Engineer: A tyrosine sits on a helix at this site on the target, a CoA-binding domain-containing protein from Erysipelotrichales. The binder is a 64-residue minibinder.

Target: MKSIDILRDFKNFAVLGATIDEEKYGFKIVQRLCEIGKTVYPISPKYEEVNSLKAYKSLLAIERPIDVVVFVINKKFASQYIAEMRELGIGFAWMQPGTYDDNLINDIQSLGITPIKDCVLIVSKEL

Starting binder: QEDPDDDYDEYFDRFMDLLEEAAGLGPTVKSAITAIANAASDATDEEAFERLLKLAKRILEENQ

This is the structural model for those sequences.
């Protein structure tokens, strides 16, 4: 499944690494997904709100449907969220450049999760 | 404790224009530049990072 299909066809996006700093990609990606009409759940260990949206400390806390989890975090923090994705039955992990290595991609795939290696900001321009 | 996004944005700014250019040159070039950008996130020093950046620029030049 191509990156453009994921952005076009799915509505509910969680964003790991969400931040209030408008110069960081964790903010820009939340903002861009909102701009293209997505329902967005920011995930942050320290912020209560991002882009006027309630932020959550984990995927389990959201209690709403999640179609895609976008990774805007260092890969050393990824494993707990991949475990939550498996528990919740979330099928797509969108991996921003710099968020993965071969071992992490293999782990994601072994759990039946489809990794998408691309940039939301670039792909969304083609919608 | 460490912020999950501490290092992500610094390195990515330096690759963003290259990734946009690569996207315009087709899926093979885009994939190659994406892989280099991802590898650059693991660079242990500025010299290693700069070598990856130069490699990405060379690939883009060769695929004009």
């Amino acid at each position: 499944m191509k990156s453009i299909d994921i952005l076009r066809d799915f509505k509910n996006f969680a964003v790991l690494g969400a931040t209030i700093d408008e110069e960081k990609y964790g903010f820009k990606i939340v903002q861009r997904l909102c701009e293209i009409g997505k329902t967005v759940y920011p995930i942050s260990p320290k912020y209560e709100e991002v882009n006027s949206l309630k932020a959550y400390k984990s995927l389990l806390a959201i209690e709403r449907p999640i179609d895609v989890v976008v990774f805007v975090i260092n890969k050393k923090f990824a494993s707990q969220y991949i475990a939550e994705m498996r528990e919740l039955g979330i099928g797509f992990a969108w991996m921003q450049p710099g968020t993965y290595d071969d071992n992490l991609i293999n782990d994601i795939q072994s759990l039946g999760i489809t990794p998408i290696k691309d940039c939301v900001l670039i792909v969304s321009k083609e919608l | 404790q460490e912020d999950p996004d501490d290092d992500y944005d610094e390195y990515f700014d330096r690759f963003m224009d290259l990734l946009e250019e690569a996207a315009g040159l087709g899926p093979t070039v885009k994939s190659a530049i994406t892989a280099i950008a991802n590898a650059a996130s693991d660079a242990t020093d500025e010299e290693a990072f700069e070598r990856l950046l130069k490699l990405a620029k060379r690939i883009l030049e060769e695929n004009q």

What surrounds that tyrosine?

Analyst: Besides Tyr25, the target offers nonpolar Pro97, Leu121 and Ile122, loop backbone at Gly98, basic Lys24, Lys75 and Lys76, and acidic Asp101 and Asp118. Every structure and binding verdict here comes from computation rather than experiment. Each variant is compared with the baseline, the best design so far.

Engineer: What happens with the binder substitutions E20L, A37M and S41A together?

Analyst: Predicted affinity increases, and this becomes the baseline. Position 20 gives up a salt bridge to the target's Lys125 and now packs against Tyr25 as well as Ile122. Met37 rests on the target's Pro97, which alanine hardly reached, while Ala41 eases off Gly98. Better nonpolar packing may explain the gain, but no single substitution can be credited.

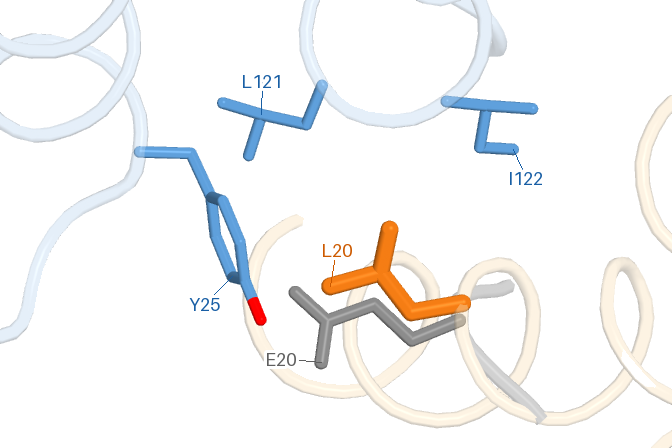
E20L near the target's Tyr25, Leu121 and Ile122, with the old side chain overlaid in gray, the new one orange and target residues blue. The close-ups each come from a single predicted structure, whose polar contacts are dashed; only those that persist from model to model count as bonds in the text.

Engineer: And M16E, in helix 1?

Analyst: It is predicted to impair binding severely. Methionine lies against the target's Tyr25 and Cys119. Glutamate hydrogen-bonds to Tyr25 but loses Cys119, and the binder's Asp13 and Asp17 lose their bonds to the tyrosine. A charge probably suits this nonpolar spot poorly.

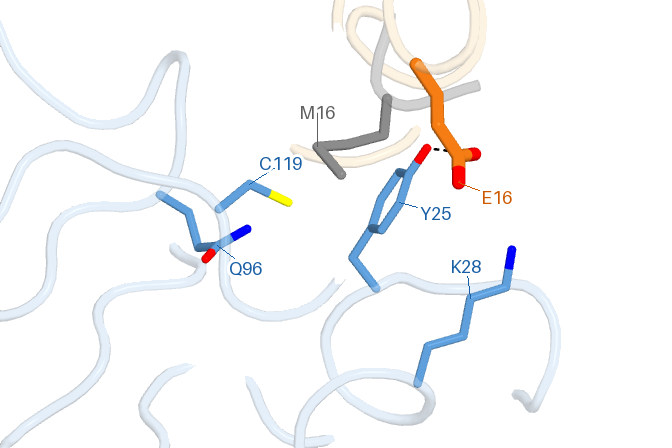
M16E with the target's Tyr25, Lys28, Gln96 and Cys119.

Engineer: What about D7T?

Analyst: The substitution is predicted to be neutral. Aspartate pairs with the target's Lys76 and touches Phe77, while threonine only grazes Asn74, so those contacts seem dispensable. The baseline stays.

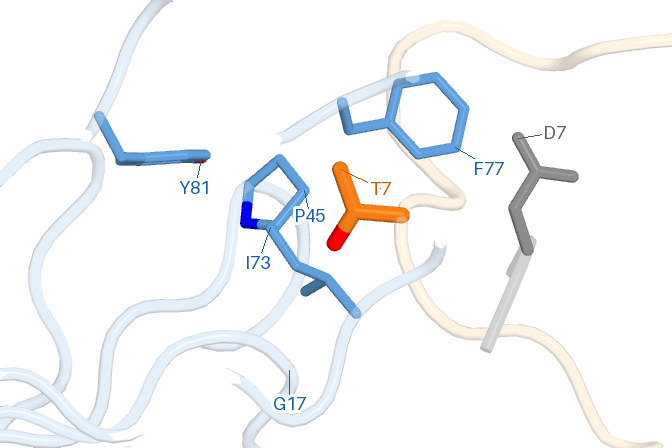
D7T in an overlay, with the target's Pro45, Ile73, Phe77 and Tyr81.

Engineer: How does A41L fare in helix 2?

Analyst: Predicted affinity decreases sharply. Alanine just brushes the target's Lys75 and Gly98. Leucine presses on Gly98, and the binder's Thr34 comes off Pro97. Bulk so close to the target's backbone may push the helix out of place.

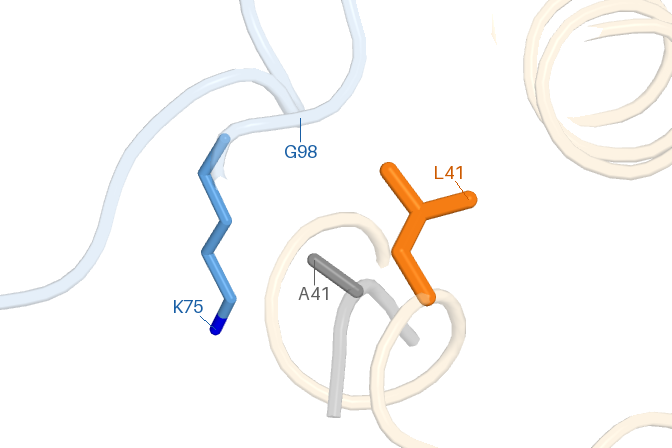
A41L beside the target's Lys75 and Gly98.

Engineer: What does T34E do?

Analyst: It is predicted to be strongly deleterious. Threonine sits against the target's Pro97. Glutamate loses that contact and brings a negative charge close to the target's Asp118, making repulsion a likely cause.

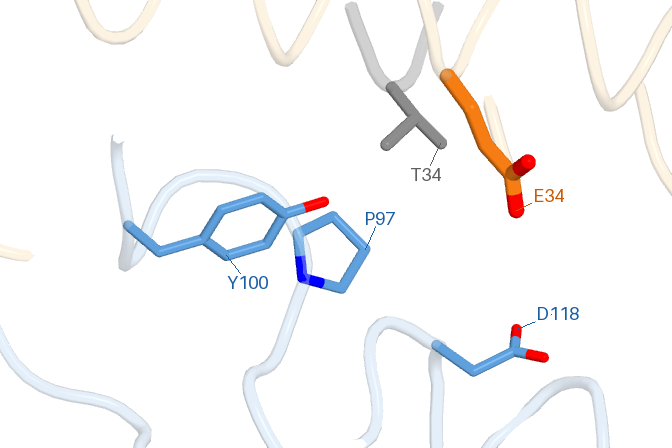
T34E with the target's Pro97, Tyr100 and Asp118.

Engineer: And D13S, back in helix 1?

Analyst: This is predicted to impair binding. Aspartate lies along the target's Lys24 and Tyr25 and hydrogen-bonds to the Tyr25 backbone. Serine, shorter and uncharged, scarcely reaches the tyrosine, and the binder's Asp17 and Leu20 lose hold of it too.

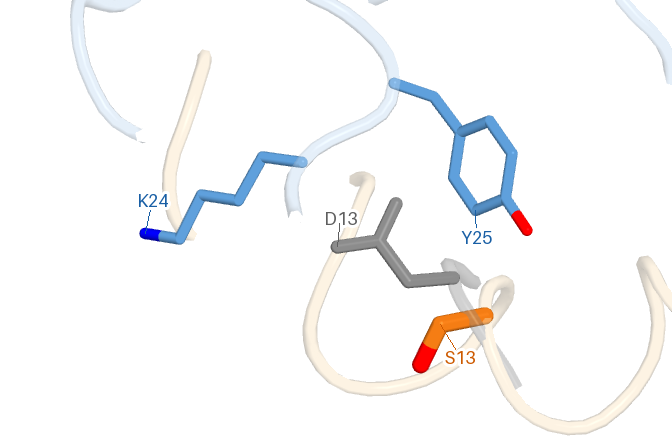
D13S beside the target's Lys24 and Tyr25.

Engineer: What about A41T?

Analyst: Predicted affinity decreases. Threonine gains a hydrogen bond to the target's Lys75 and leans on Gly98, but the binder's Thr34 again leaves Pro97. As with leucine, crowding seems the likely cost.

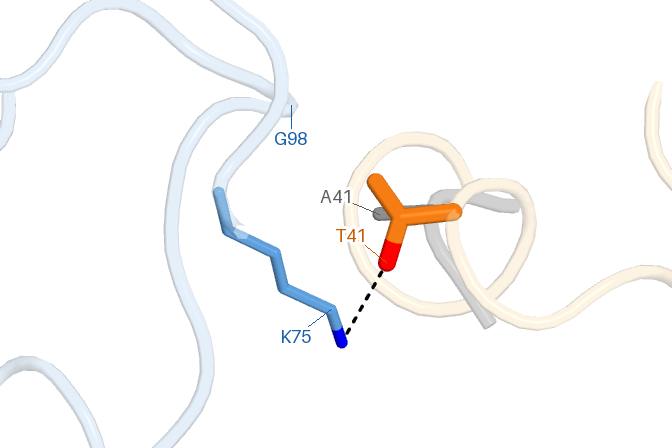
A41T next to the target's Lys75 and Gly98.

Engineer: How do D13E, L19H and N38D work together?

Analyst: They are predicted to impair binding greatly. Glu13 keeps aspartate's contacts. His19 stays on the target's Pro97 but loses Ile122. Asp38 still bonds to the target's Tyr100 but no longer to the Gly98 backbone, plausibly because it lacks asparagine's amide donor. The blame cannot be divided among them.

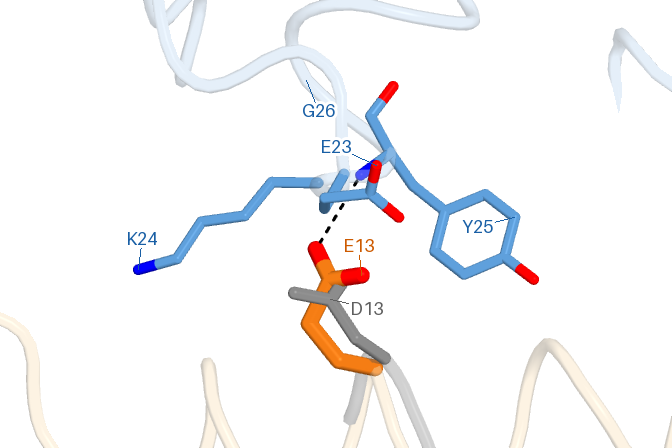
D13E with the target's Glu23, Lys24, Tyr25 and Gly26.

Engineer: And P4D, D5F and D42A?

Analyst: Predicted affinity decreases steeply. Asp4 keeps proline's contact with the target's Phe77. Phe5 trades a hydrogen bond to Ser44 for packing against Gly17, Pro45, Ile73 and Tyr81, while Ala42 forfeits the salt bridge to Lys75. The new aromatic contacts evidently do not offset the combined losses.

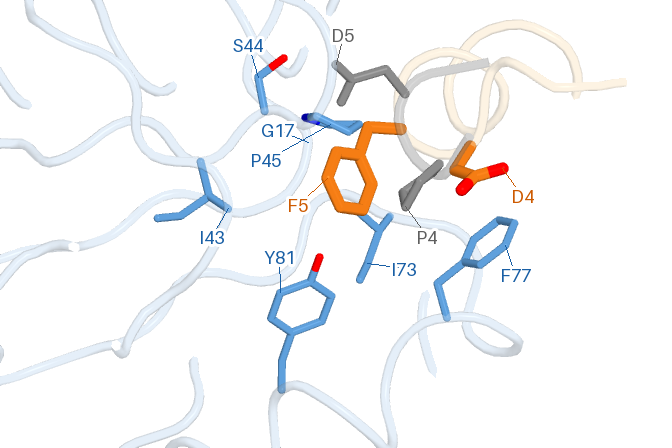
D5F and P4D with target residues including Ser44, Pro45, Ile73, Phe77 and Tyr81.

Engineer: What does L20V do?

Analyst: It is predicted to be deleterious. Leucine spans the target's Tyr25 and Ile122, whereas valine hardly meets either. Both are nonpolar, so reach appears to matter here.

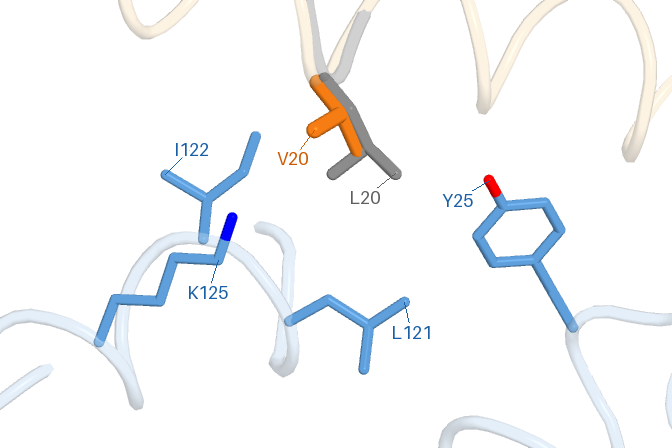
L20V with the target's Tyr25, Leu121, Ile122 and Lys125.

Engineer: And P4E?

Analyst: Predicted affinity is essentially unchanged, so proline stays. Glutamate keeps the target's Phe77 and adds hydrogen bonds to Gln80 and Tyr81, while the binder's Leu20 slips off Tyr25. Exposed hydrogen bonds compete with water and may add little.

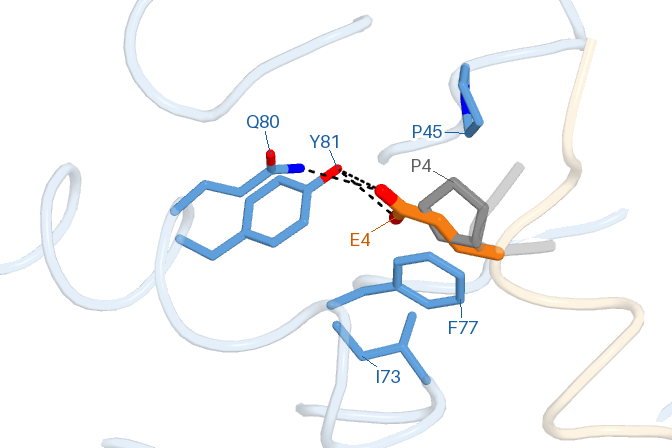
P4E with the target's Phe77, Gln80 and Tyr81.

Engineer: What about L19I, L20K and N38F?

Analyst: The set is predicted to be highly deleterious. No reliable bound arrangement emerges, so the new contacts are unknown. It replaces both leucines that meet the target's Ile122 and the asparagine that bonds to Gly98 and Tyr100, and any of these changes could matter.

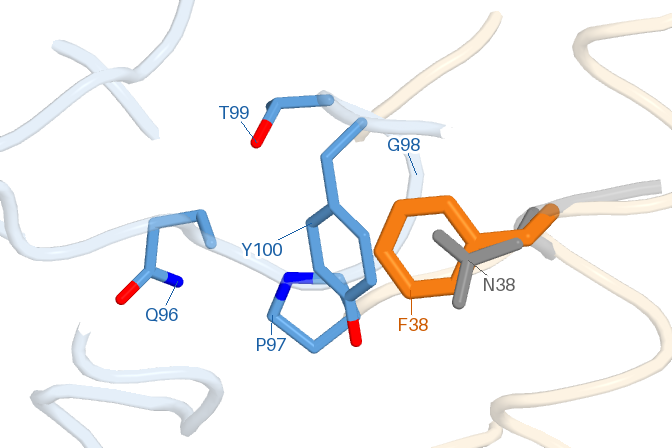
N38F laid onto the baseline's pose, with the target's loop from Gln96 to Tyr100.

Engineer: How about D7E, M37A and D42E?

Analyst: Predicted affinity decreases substantially. Glu7 keeps the salt bridge to the target's Lys76 and adds a bond to Asn74. Glu42 still pairs with Lys75 and remains near acidic Asp101. Ala37 only skims Pro97, and the binder's Leu19 and Lys30 leave Ile122. Lost packing is a plausible cause, though M37A is not isolated.

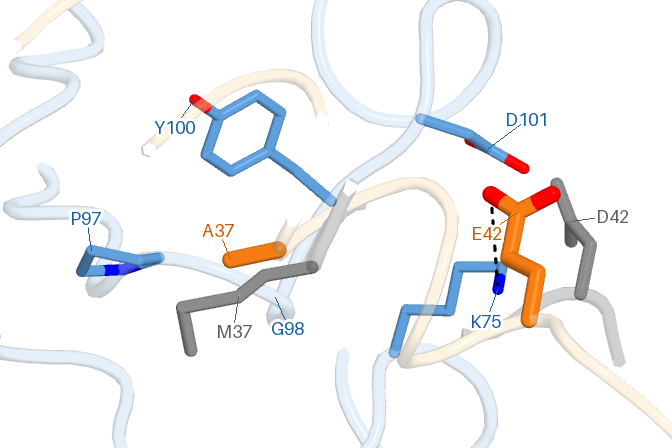
D42E and M37A with the target's Lys75, Pro97, Gly98, Tyr100 and Asp101.

Engineer: And E2A, L20F and A41I?

Analyst: Together they are predicted to impair binding. Ala2 loses a salt bridge to the target's Lys76. Phe20 keeps Ile122 but swaps Tyr25 for Leu121, and Ile41 bears on Gly98. This fits the crowding inferred at position 41, without proving it responsible.

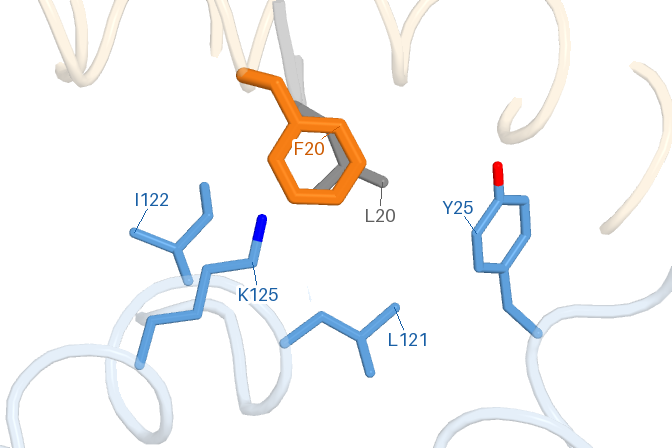
L20F with the target's Tyr25, Leu121, Ile122 and Lys125.

Engineer: What does T28G do in helix 2?

Analyst: It is predicted to improve binding and is carried forward. Neither threonine nor glycine touches the target consistently. The binder's Ala41 now settles against the target's Lys75, perhaps through a small helix shift, but the contacts offer no clear explanation.

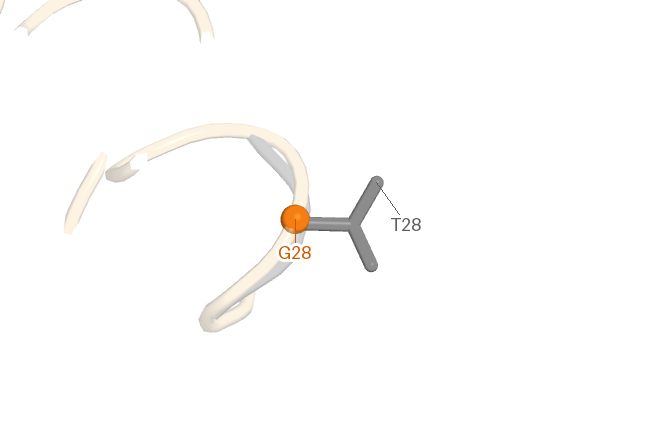
T28G, with no target residue close enough to draw.

Engineer: And D6A on that baseline?

Analyst: Predicted affinity decreases. Aspartate forms a salt bridge with the target's Lys46, which alanine cannot replace. The binder's Leu19 also loses the target's Cys119, so the cost may extend beyond the charge pair.

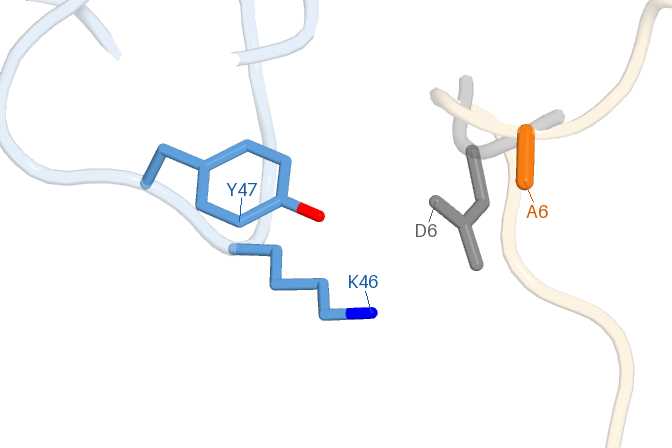
D6A with the target's Lys46 and Tyr47.

Engineer: What about R51A, in helix 3?

Analyst: It is predicted to be deleterious. Neither residue has a lasting target contact, yet the binder's Leu20 loses Tyr25 and its Ala41 loses Lys75. Any effect is presumably indirect, perhaps through the binder's fold.

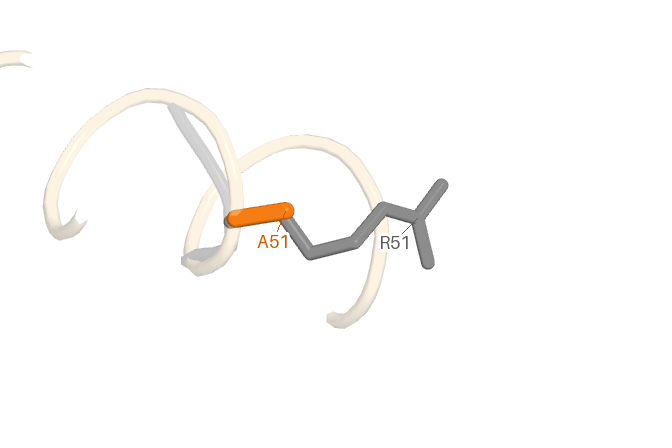
R51A, with no target residue within drawing range.

Engineer: How does D7L fare?

Analyst: It is predicted to be beneficial and joins the baseline. By this stage Asp7 has no stable target contact, and leucine makes none either. Nearby, the binder's Asp5 gains a salt bridge to the target's Lys76, while its Tyr8 meets Asn74 and bonds to the Gly98 backbone. Since threonine was predicted neutral earlier, removing the charge may not suffice; leucine's preference for helices could help seat these neighbours.

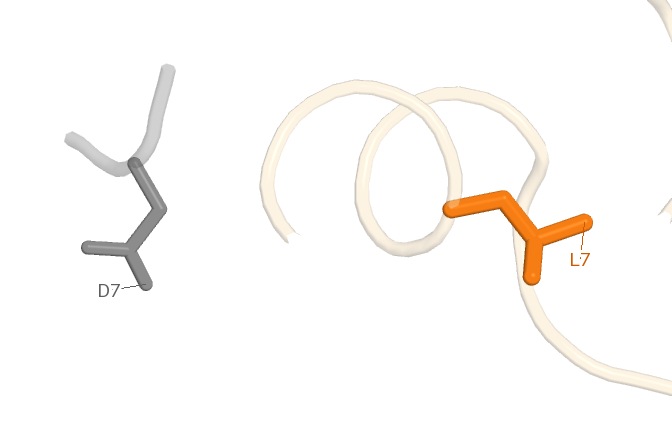
D7L in an overlay, with no target residue near enough to show.

Engineer: And T34A?

Analyst: This is predicted to be neutral, so threonine stays. Alanine still rests on the target's Pro97, suggesting the hydroxyl is unnecessary. The binder's Asp13 loses its bond to the Tyr25 backbone while its Asp5 gains one to Asn74.

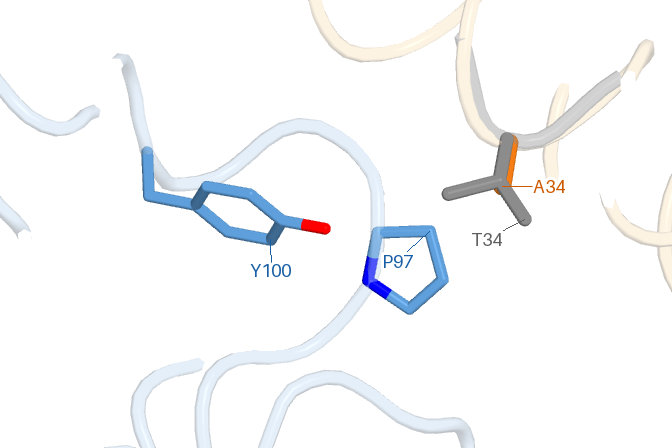
T34A beside the target's Pro97 and Tyr100.

Engineer: Which design is best overall?

Analyst: The one carrying D7L, E20L, T28G, A37M and S41A. Its predicted affinity is far above the starting design's, and its interface is modelled with confidence.

Final binder: QEDPDDLYDEYFDRFMDLLLEAAGLGPGVKSAITAIMNAAADATDEEAFERLLKLAKRILEENQ

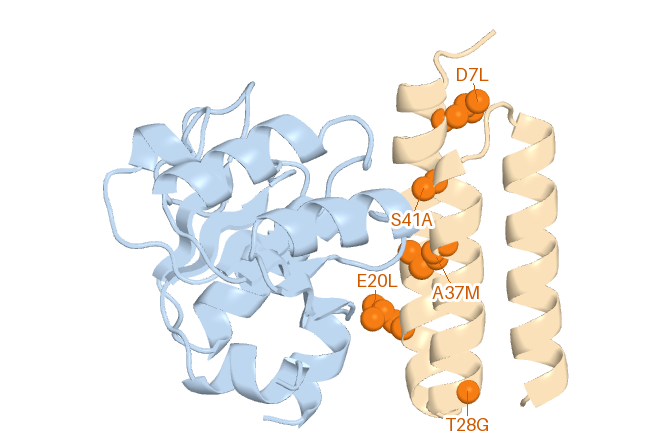
The final complex, with the target pale blue, the binder pale orange and side chains that differ from the start as orange spheres.

Engineer: So what does this target want from a binder?

Analyst: The predictions favor nonpolar cover for the target's Tyr25, Pro97 and Ile122. That means methionine at binder position 16, leucine's reach at 20 and a small uncharged residue at 34. Leu19 and Met37 also contribute packing, though neither is varied alone.

Around that patch, they favor the binder's Asp13 beside the target's Lys24 and Tyr25, and alanine at 41, close to Gly98. The final model also has the binder's Tyr8 and Asn38 bonding to the Gly98 backbone, and its Asp5, Lys30 and Asp42 pairing with the target's Lys76, Asp118 and Lys75, respectively. Asp6, Leu7, Gly28 and Arg51 are favored too, despite lacking steady contacts in that model.

The predictions argue against glutamate at 16 or 34, shorter side chains at 13 or 20, and added bulk at 41, even when a substitution brings a new hydrogen bond.